# Fitting a minibinder to archaeal translation initiation factor 1A

How can a small helical protein grip a surface that is part loop and part helix? On archaeal translation initiation factor 1A, the site mixed positively charged side chains, exposed backbone groups and nonpolar patches, so a partner faced the problem of covering greasy surface without stranding the polar atoms beside it.

Target sequence: MTTNFKKKKPKNFKKNKTFDPTQPIRLRLPRTGELLGVVDQRLGFGKTRVICSDKKIRVCRVPGKLRRSVSAYEGTFCIVKPWEVQSDEKGDVIYTYTRHQAALMQTKGYLKELES

Starting minibinder, 67 residues: MSREEFLRLIDEFLEKYPGEVAMNIANYLEELLQEGESPREAVREVRRKMVNGGEEEMRFFEERVLN

Backbone model:
């Protein structure tokens, strides 16, 4: 019991996060290897068709938690990670923007690549 | 309450409470929905984690979603 000096609880994903509504929203932007996208059509079975910022249309897997509460309906903006295999055709939806985040992205010009 | 009804409730909330505090609350609620939480779970989570303000605005959801 004398080993308290070293924390062994490494899995602190977001449990200690506080929420301060007086602080501005921070936008999650695509990193290297990630693309912006807009949902074109839901396909069922945890899949969705996404029009991506590189102008390619991908069938993407949607994580279970995103499917459960808010379906990625048509017009939802998201971040896509293309697969290593069939990278022009397949990907994963790794993040979805709220309506308010999307409005901010639009105002700041980050969504121009998706406008044709 | 359905998720669609809750999203409409969020729209009503923003009409009633203009300003950044209300917008940030609405944004966090929607983030939690997108992560798979139910409306009730999302309202409880936001209230639990909230600091530095927003309690009056948050009462709007507590009254309509929790009770």
């Amino acid at each position: 019991m004398t080993t308290n000096f070293k924390k062994k609880k490494p899995k602190n994903f977001k449990k200690n996060k506080t929420f301060d509504p007086t602080q501005p929203i921070r936008l999650r932007l695509p990193r290297t290897g990630e693309l912006l996208g807009v949902v074109d059509q839901r396909l069922g079975f945890g899949k969705t068709r996404v029009i991506c910022s590189d102008k390619k249309i991908r069938v993407c897997r949607v994580p279970g938690k995103l499917r459960r509460s808010v379906s990625a309906y048509e017009g939802t903006f998201c971040i896509v990670k293309p697969w290593e295999v069939q990278s022009d055709e397949k990907g994963d939806v790794i993040y979805t923007y709220t309506r308010h985040q999307a409005a901010l992205m639009q105002t700041k010009g980050y969504l121009k690549e998706l406008e044709s | 309450m359905s998720r669609e009804e809750f999203l409409r409730l969020i729209d009503e909330f923003l009409e009633k409470y203009p300003g950044e505090v209300a917008m940030n609350i609405a944004n966090y609620l929607e983030e939690l929905l997108q992560e798979g939480e139910s409306p009730r779970e999302a309202v409880r989570e936001v209230r639990r984690k909230m600091v530095n303000g927003g309690e009056e605005e948050m009462r709007f959801f507590e009254e309509r979603v929790l009770n």

All structures and binding effects described here were predicted by computer, and none was measured in a laboratory.

Initially, the binder's second helix lay across target Phe19, Pro21, Ile25 and Thr98 through Gln101, while the end of its third helix and the following loop ran beside target Thr18 through Pro21. Each mutant was made from the best design so far.

## Mutant 1

Together, V21L, N24F and K49W were predicted to be severely damaging. Binder Asn24 had hydrogen-bonded to the backbone of target Pro21 and Gln23, which a phenylalanine side chain cannot do. That loss may have mattered, but three positions grew at once, and the mutant could not be placed reliably.

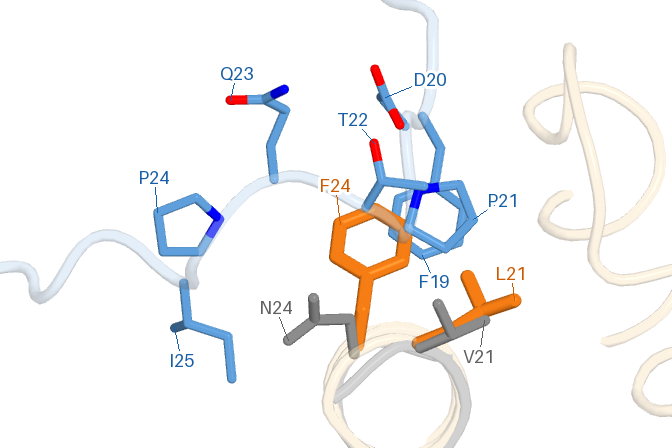
N24F and V21L overlaid on the earlier pose near target Pro21 and Gln23, with old side chains gray, new ones orange and target residues blue. In every panel, a dashed line is a polar contact in that particular model; the description keeps to bonds found in a majority of the models.

## Mutant 2

Heavy damage was predicted for E30P, E31Q, E35L and M50F, with no dependable binding geometry. Binder Glu30 and Glu35 had formed salt bridges with target Arg99 and Lys14, respectively. Both negative charges disappeared, and proline probably disturbed the second helix too.

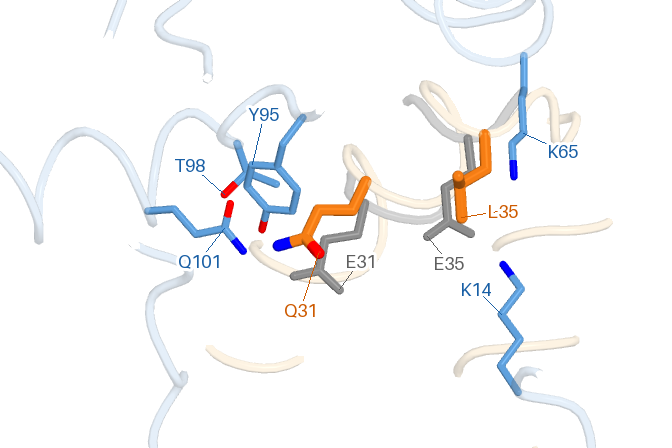
E31Q and E35L superimposed on the earlier pose, near target Lys14 and Gln101.

## Mutant 3

N24D with E30I was predicted to be strongly damaging, leaving the binder's position uncertain. Unlike asparagine, a charged aspartate side chain cannot donate hydrogen bonds to the target backbone, and isoleucine cannot pair with target Arg99. Either loss could have been responsible.

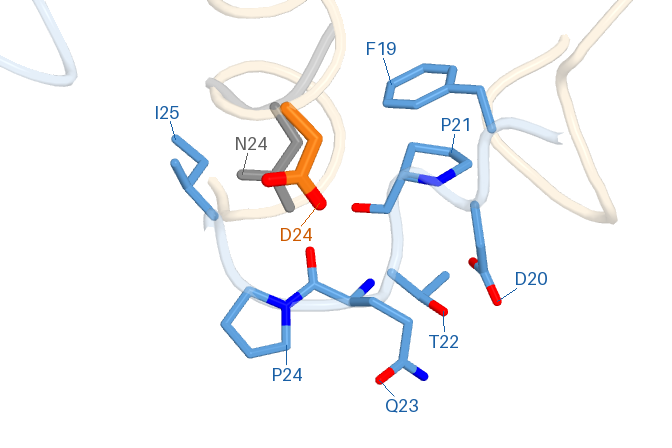
N24D laid onto the earlier pose beside target Pro21 and Gln23.

## Mutant 4

The combination of N27Q, Q34L and V46I was predicted to be damaging. Lengthening binder residue 27 cost its hydrogen bond to target Thr98 and its packing against His100. Binder Leu34 lost a hydrogen bond to target Tyr97 but reached Ser69, while binder Ile46 stayed against target Phe19. The missing polar contacts offered a plausible explanation.

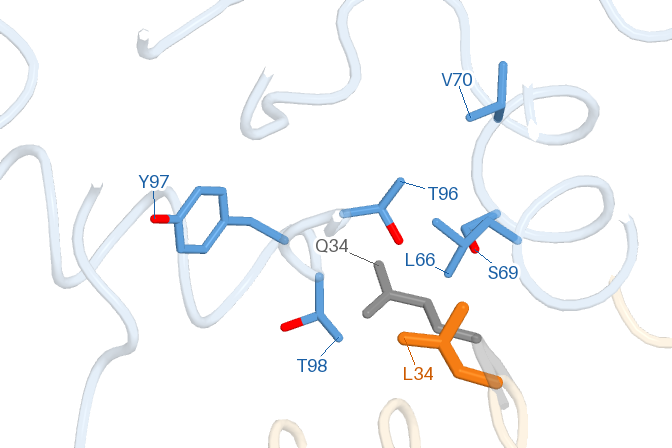
Q34L among target Ser69, Tyr97 and Thr98.

## Mutant 5

L14A, E35I and G36A were predicted to be tolerated, changing little, and were not kept. Binder Ile35 traded the salt bridge with target Lys14 for packing against Asn12 and Phe13, and binder residue 36 lost its backbone hydrogen bond to target Arg68. New packing may have offset those losses.

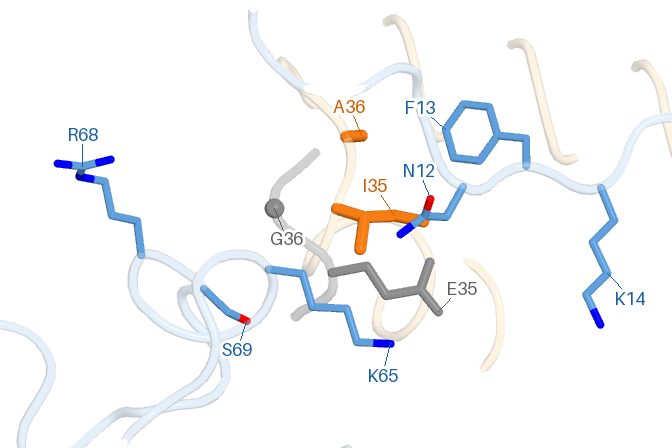
E35I and G36A near target Phe13, Lys14 and Arg68.

## Mutant 6

For R3I, L14N and E31D, the predicted effect was damaging. Binder Asn14 gained a hydrogen bond to target His100, but the shorter binder Asp31 no longer bonded to target Gln101. Two polar links to target Lys14 also vanished, so the losses apparently outweighed the gain.

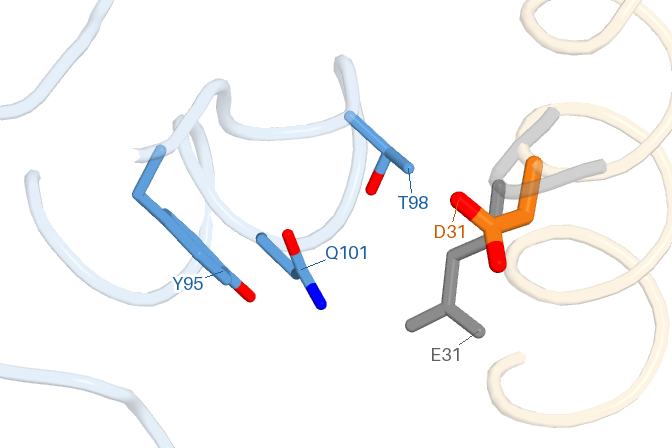
E31D beside target Thr98 and Gln101.

## Mutant 7

L29M, S38T and K49Q were predicted to be neutral and were left behind. Binder residues 29 and 38 made no lasting target contact. Binder Gln49 exchanged a hydrogen bond to target Lys14 for packing against Lys17, while preserving its backbone pairing with target Phe19, perhaps the more important interaction.

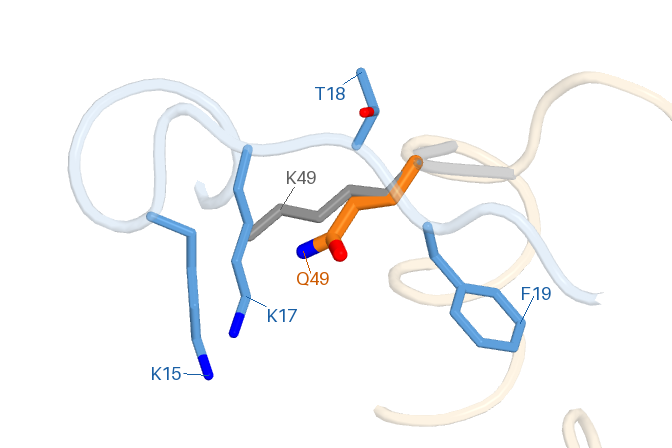
K49Q near target Lys17 and Phe19, with the old binder overlaid on the new pose.

## Mutant 8

Introducing D11E, Y28L and Q34E was predicted to be damaging. Binder Glu11 still paired with target Arg99, but binder Glu30 lost its own salt bridge there. Binder Leu28 still met target Phe19, now without an aromatic ring, and binder Glu34 left target Tyr97 and Thr98 to hydrogen-bond with Ser69. No single cause stood out.

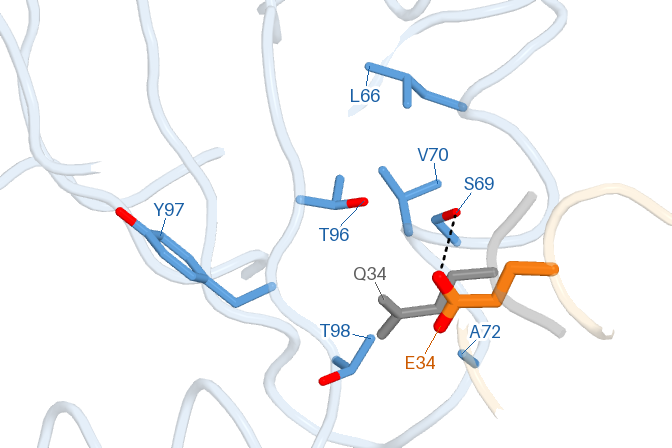
Q34E with target Ser69, Tyr97 and Thr98.

## Mutant 9

D11E, L33T and E41R were predicted to be highly damaging, and no trustworthy complex emerged. The earlier contacts did not explain this: binder residue 11 kept its charge, and the other two had no stable hold on the target.

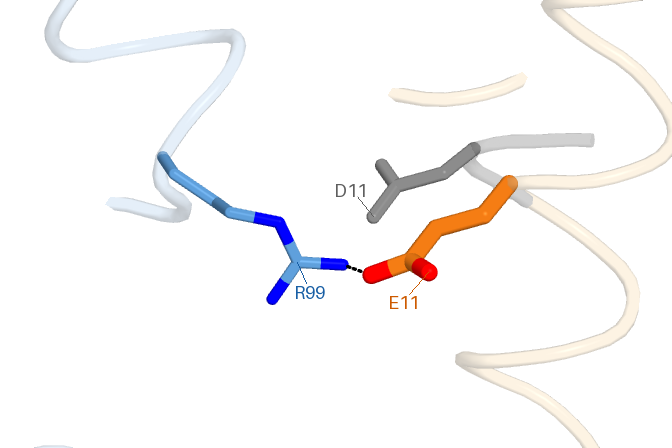
D11E beside target Arg99.

## Mutant 10

The prediction for V21Y, N27Y and L33K was severe damage, without a settled binding mode. Binder Val21 had rested against target Pro21 and Thr22, and binder Asn27 had hydrogen-bonded to target Thr98. Tyrosines may have been too bulky for these places.

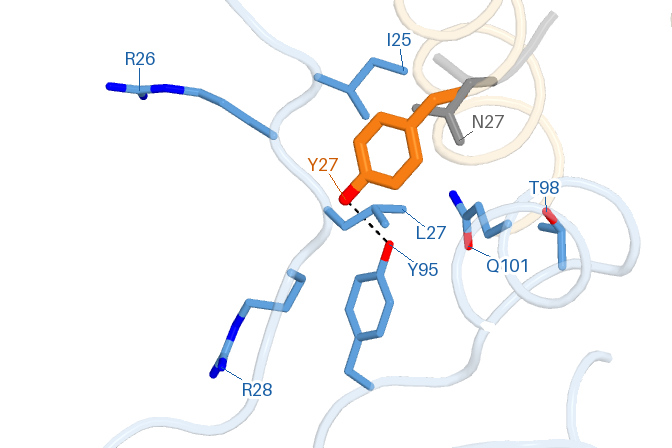
N27Y near target Ile25, Thr98 and Gln101.

## Mutant 11

M23F and Q34L were predicted to be advantageous, and both were carried forward. Binder Met23 had only grazed target His100, whereas the phenylalanine ring lay against both Ile25 and His100. Binder Glu30 also gained a hydrogen bond to that histidine. Binder Leu34 exchanged target Tyr97 and Thr98 for Ser69.

Q34L had already appeared in a damaging combination, which hinted that the broad, flat ring supplied the benefit, although neither substitution was tested alone.

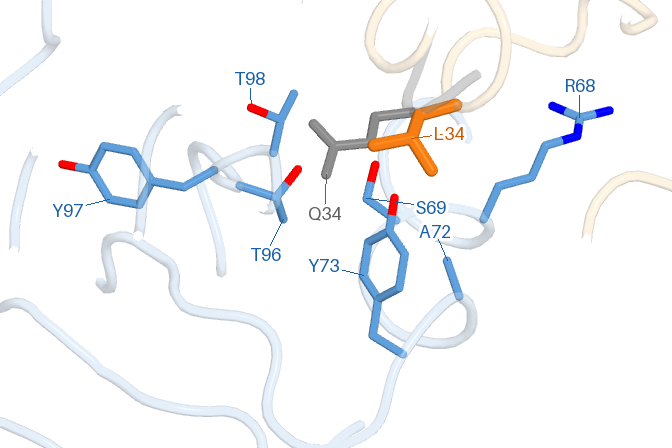
Q34L surrounded by target Ser69, Tyr73 and Thr98.

## Mutant 12

Against the new best design so far, F23L, E31Y and G36D were predicted to be very damaging. Binder Leu23 still touched target His100 but no longer reached Ile25, consistent with a ring being useful for spanning the two. Binder Tyr31 lost the hydrogen bond to target Gln101, and binder Asn27 and Glu30 both lost packing against target His100.

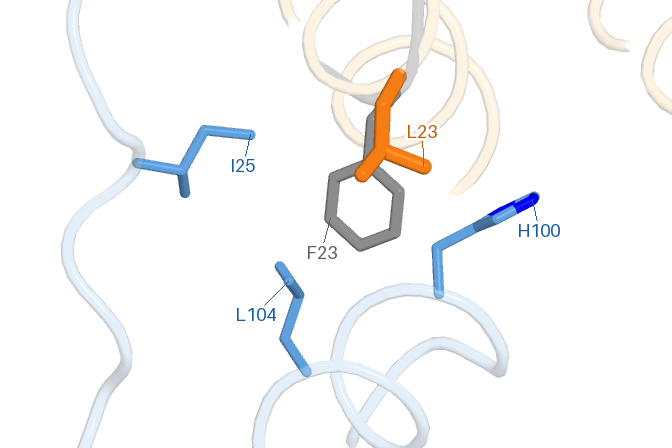
F23L with target Ile25, His100 and Leu104.

## Mutant 13

N27L, Y28F, E35A and V51I together were predicted to be strongly damaging, yielding no reliable placement. Leucine could not reproduce the hydrogen bond from binder Asn27 to target Thr98, making it one suspect among the four.

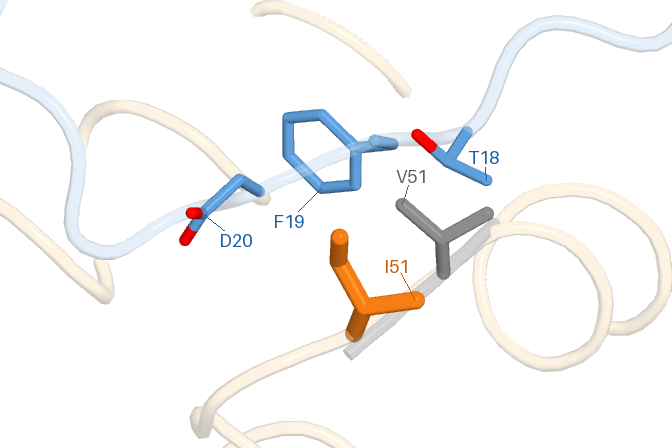
V51I alongside target Thr18, Phe19 and Asp20.

## Mutant 14

With L14Q, Y28M and E30F, the predicted damage was large and the complex unresolved. Binder Glu30 had bonded to the backbone and side chain of target Arg99, as well as to His100. Phenylalanine could supply none of those polar links, which probably contributed.

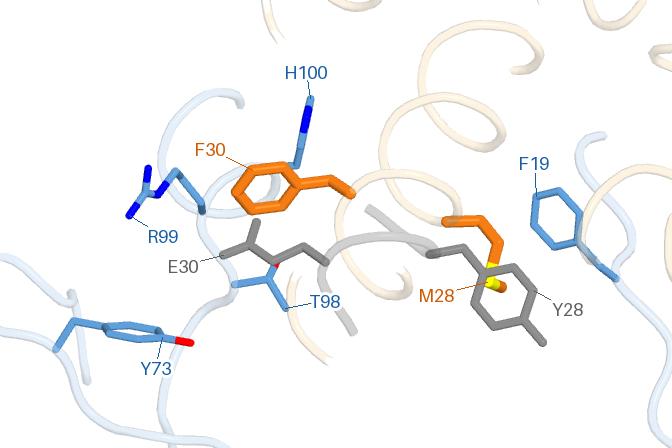
E30F and Y28M near target Phe19, Arg99 and His100.

## Mutant 15

Y28R, L33W, K49Q and V51I were predicted to be advantageous, and all four entered the best design so far. Binder Trp33 gained a backbone hydrogen bond to target Arg68. Binder Gln49 spread its packing across target Lys17, Thr18 and Phe19, while binder Ile51 preserved valine's contacts. Binder Arg28 stayed against target Phe19 despite the nearby positive charge of target Lys17.

Elsewhere, binder Arg3 and Arg48 gained hydrogen bonds to the target backbone at Ala72 and Lys15, respectively. The benefit may have come from several small additions.

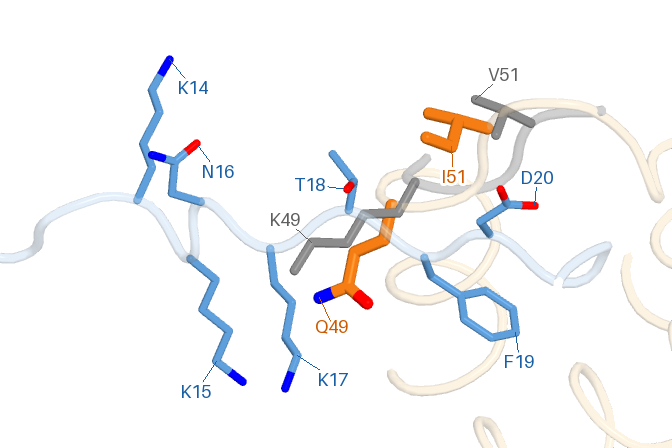
K49Q and V51I along target Lys17 through Asp20.

## Mutant 16

F23H, L34E, R48V and Q49P were predicted to be severely damaging. Binder His23 merely brushed target His100, giving up phenylalanine's packing there and against Ile25 and Leu104. Binder Glu34 left target Tyr73 and Thr98, where leucine had by then settled, for Ser69 and Thr96. Binder Val48 lost the bond to target Lys15, and binder Pro49 packed less widely. Lost nonpolar contact was a likely contributor.

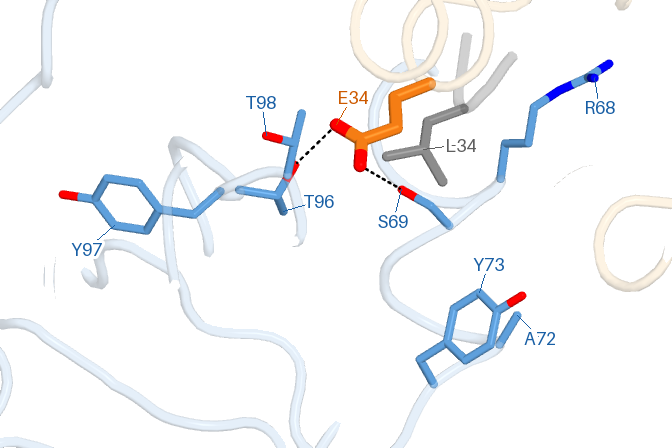
L34E among target Ser69, Tyr73, Thr96 and Thr98.

## Mutant 17

D11K, E31A and S38T were predicted to be advantageous and were retained. Binder Lys11 gave up the salt bridge to target Arg99, binder Ala31 replaced a glutamate that by then only skimmed the target, and binder Thr38 stayed off the interface. These contacts did not explain the gain, though renewed packing of binder Asn24 and Ala26 against target Ile25 and His100 suggested a better-seated helix.

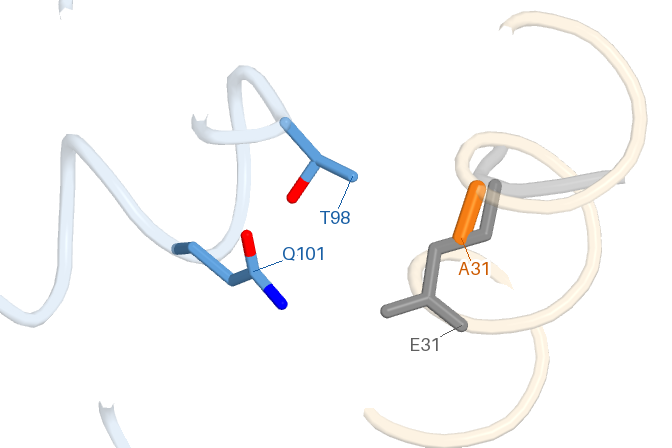
E31A near target Thr98 and Gln101.

## The resulting design

Mutant 17 was the best overall, with predicted binding far better than that of the starting design.

Final sequence: MSREEFLRLIKEFLEKYPGEVAFNIANRLEALWLEGETPREAVREVRRQMINGGEEEMRFFEERVLN

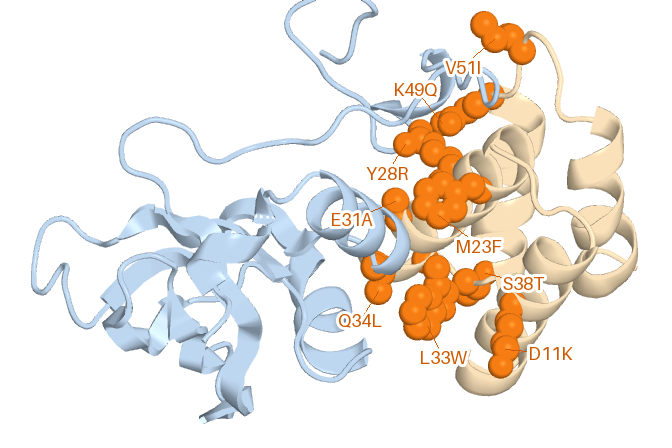
The final complex, with the target pale blue, the binder pale orange and side chains changed from the start as orange spheres.

## What this target wants

The predictions favored a second binder helix that combined precise polar contacts with nonpolar packing. Its Asn24 bonded to the target's loop backbone, its Asn27 to target Thr98, and its Glu30 to target Tyr73, Arg99 and His100. Around these, the preferred binder had phenylalanine at 23, spanning target Ile25 and His100, and large nonpolar side chains at 33 and 34 against the target's Arg68 to Tyr73 stretch.

Target Phe19 provided another anchor, covered by binder Ile25, Arg28, Val46 and Met50 and paired with the backbone of binder residues 49 and 51. Lysine or glutamine suited 49, and valine or isoleucine suited 51. Although the site was basic, the binder's acids at 11 and 31 were ultimately dispensable.

The predictions argued against leucine or histidine at binder position 23, glutamate at 34, prolines in the contacting helices and bulkier residues at 21. Every mutant that replaced binder Asn24, Asn27 or Glu30 also fared worse, though always with other substitutions present, so the safest course is to preserve those three and build packing around them.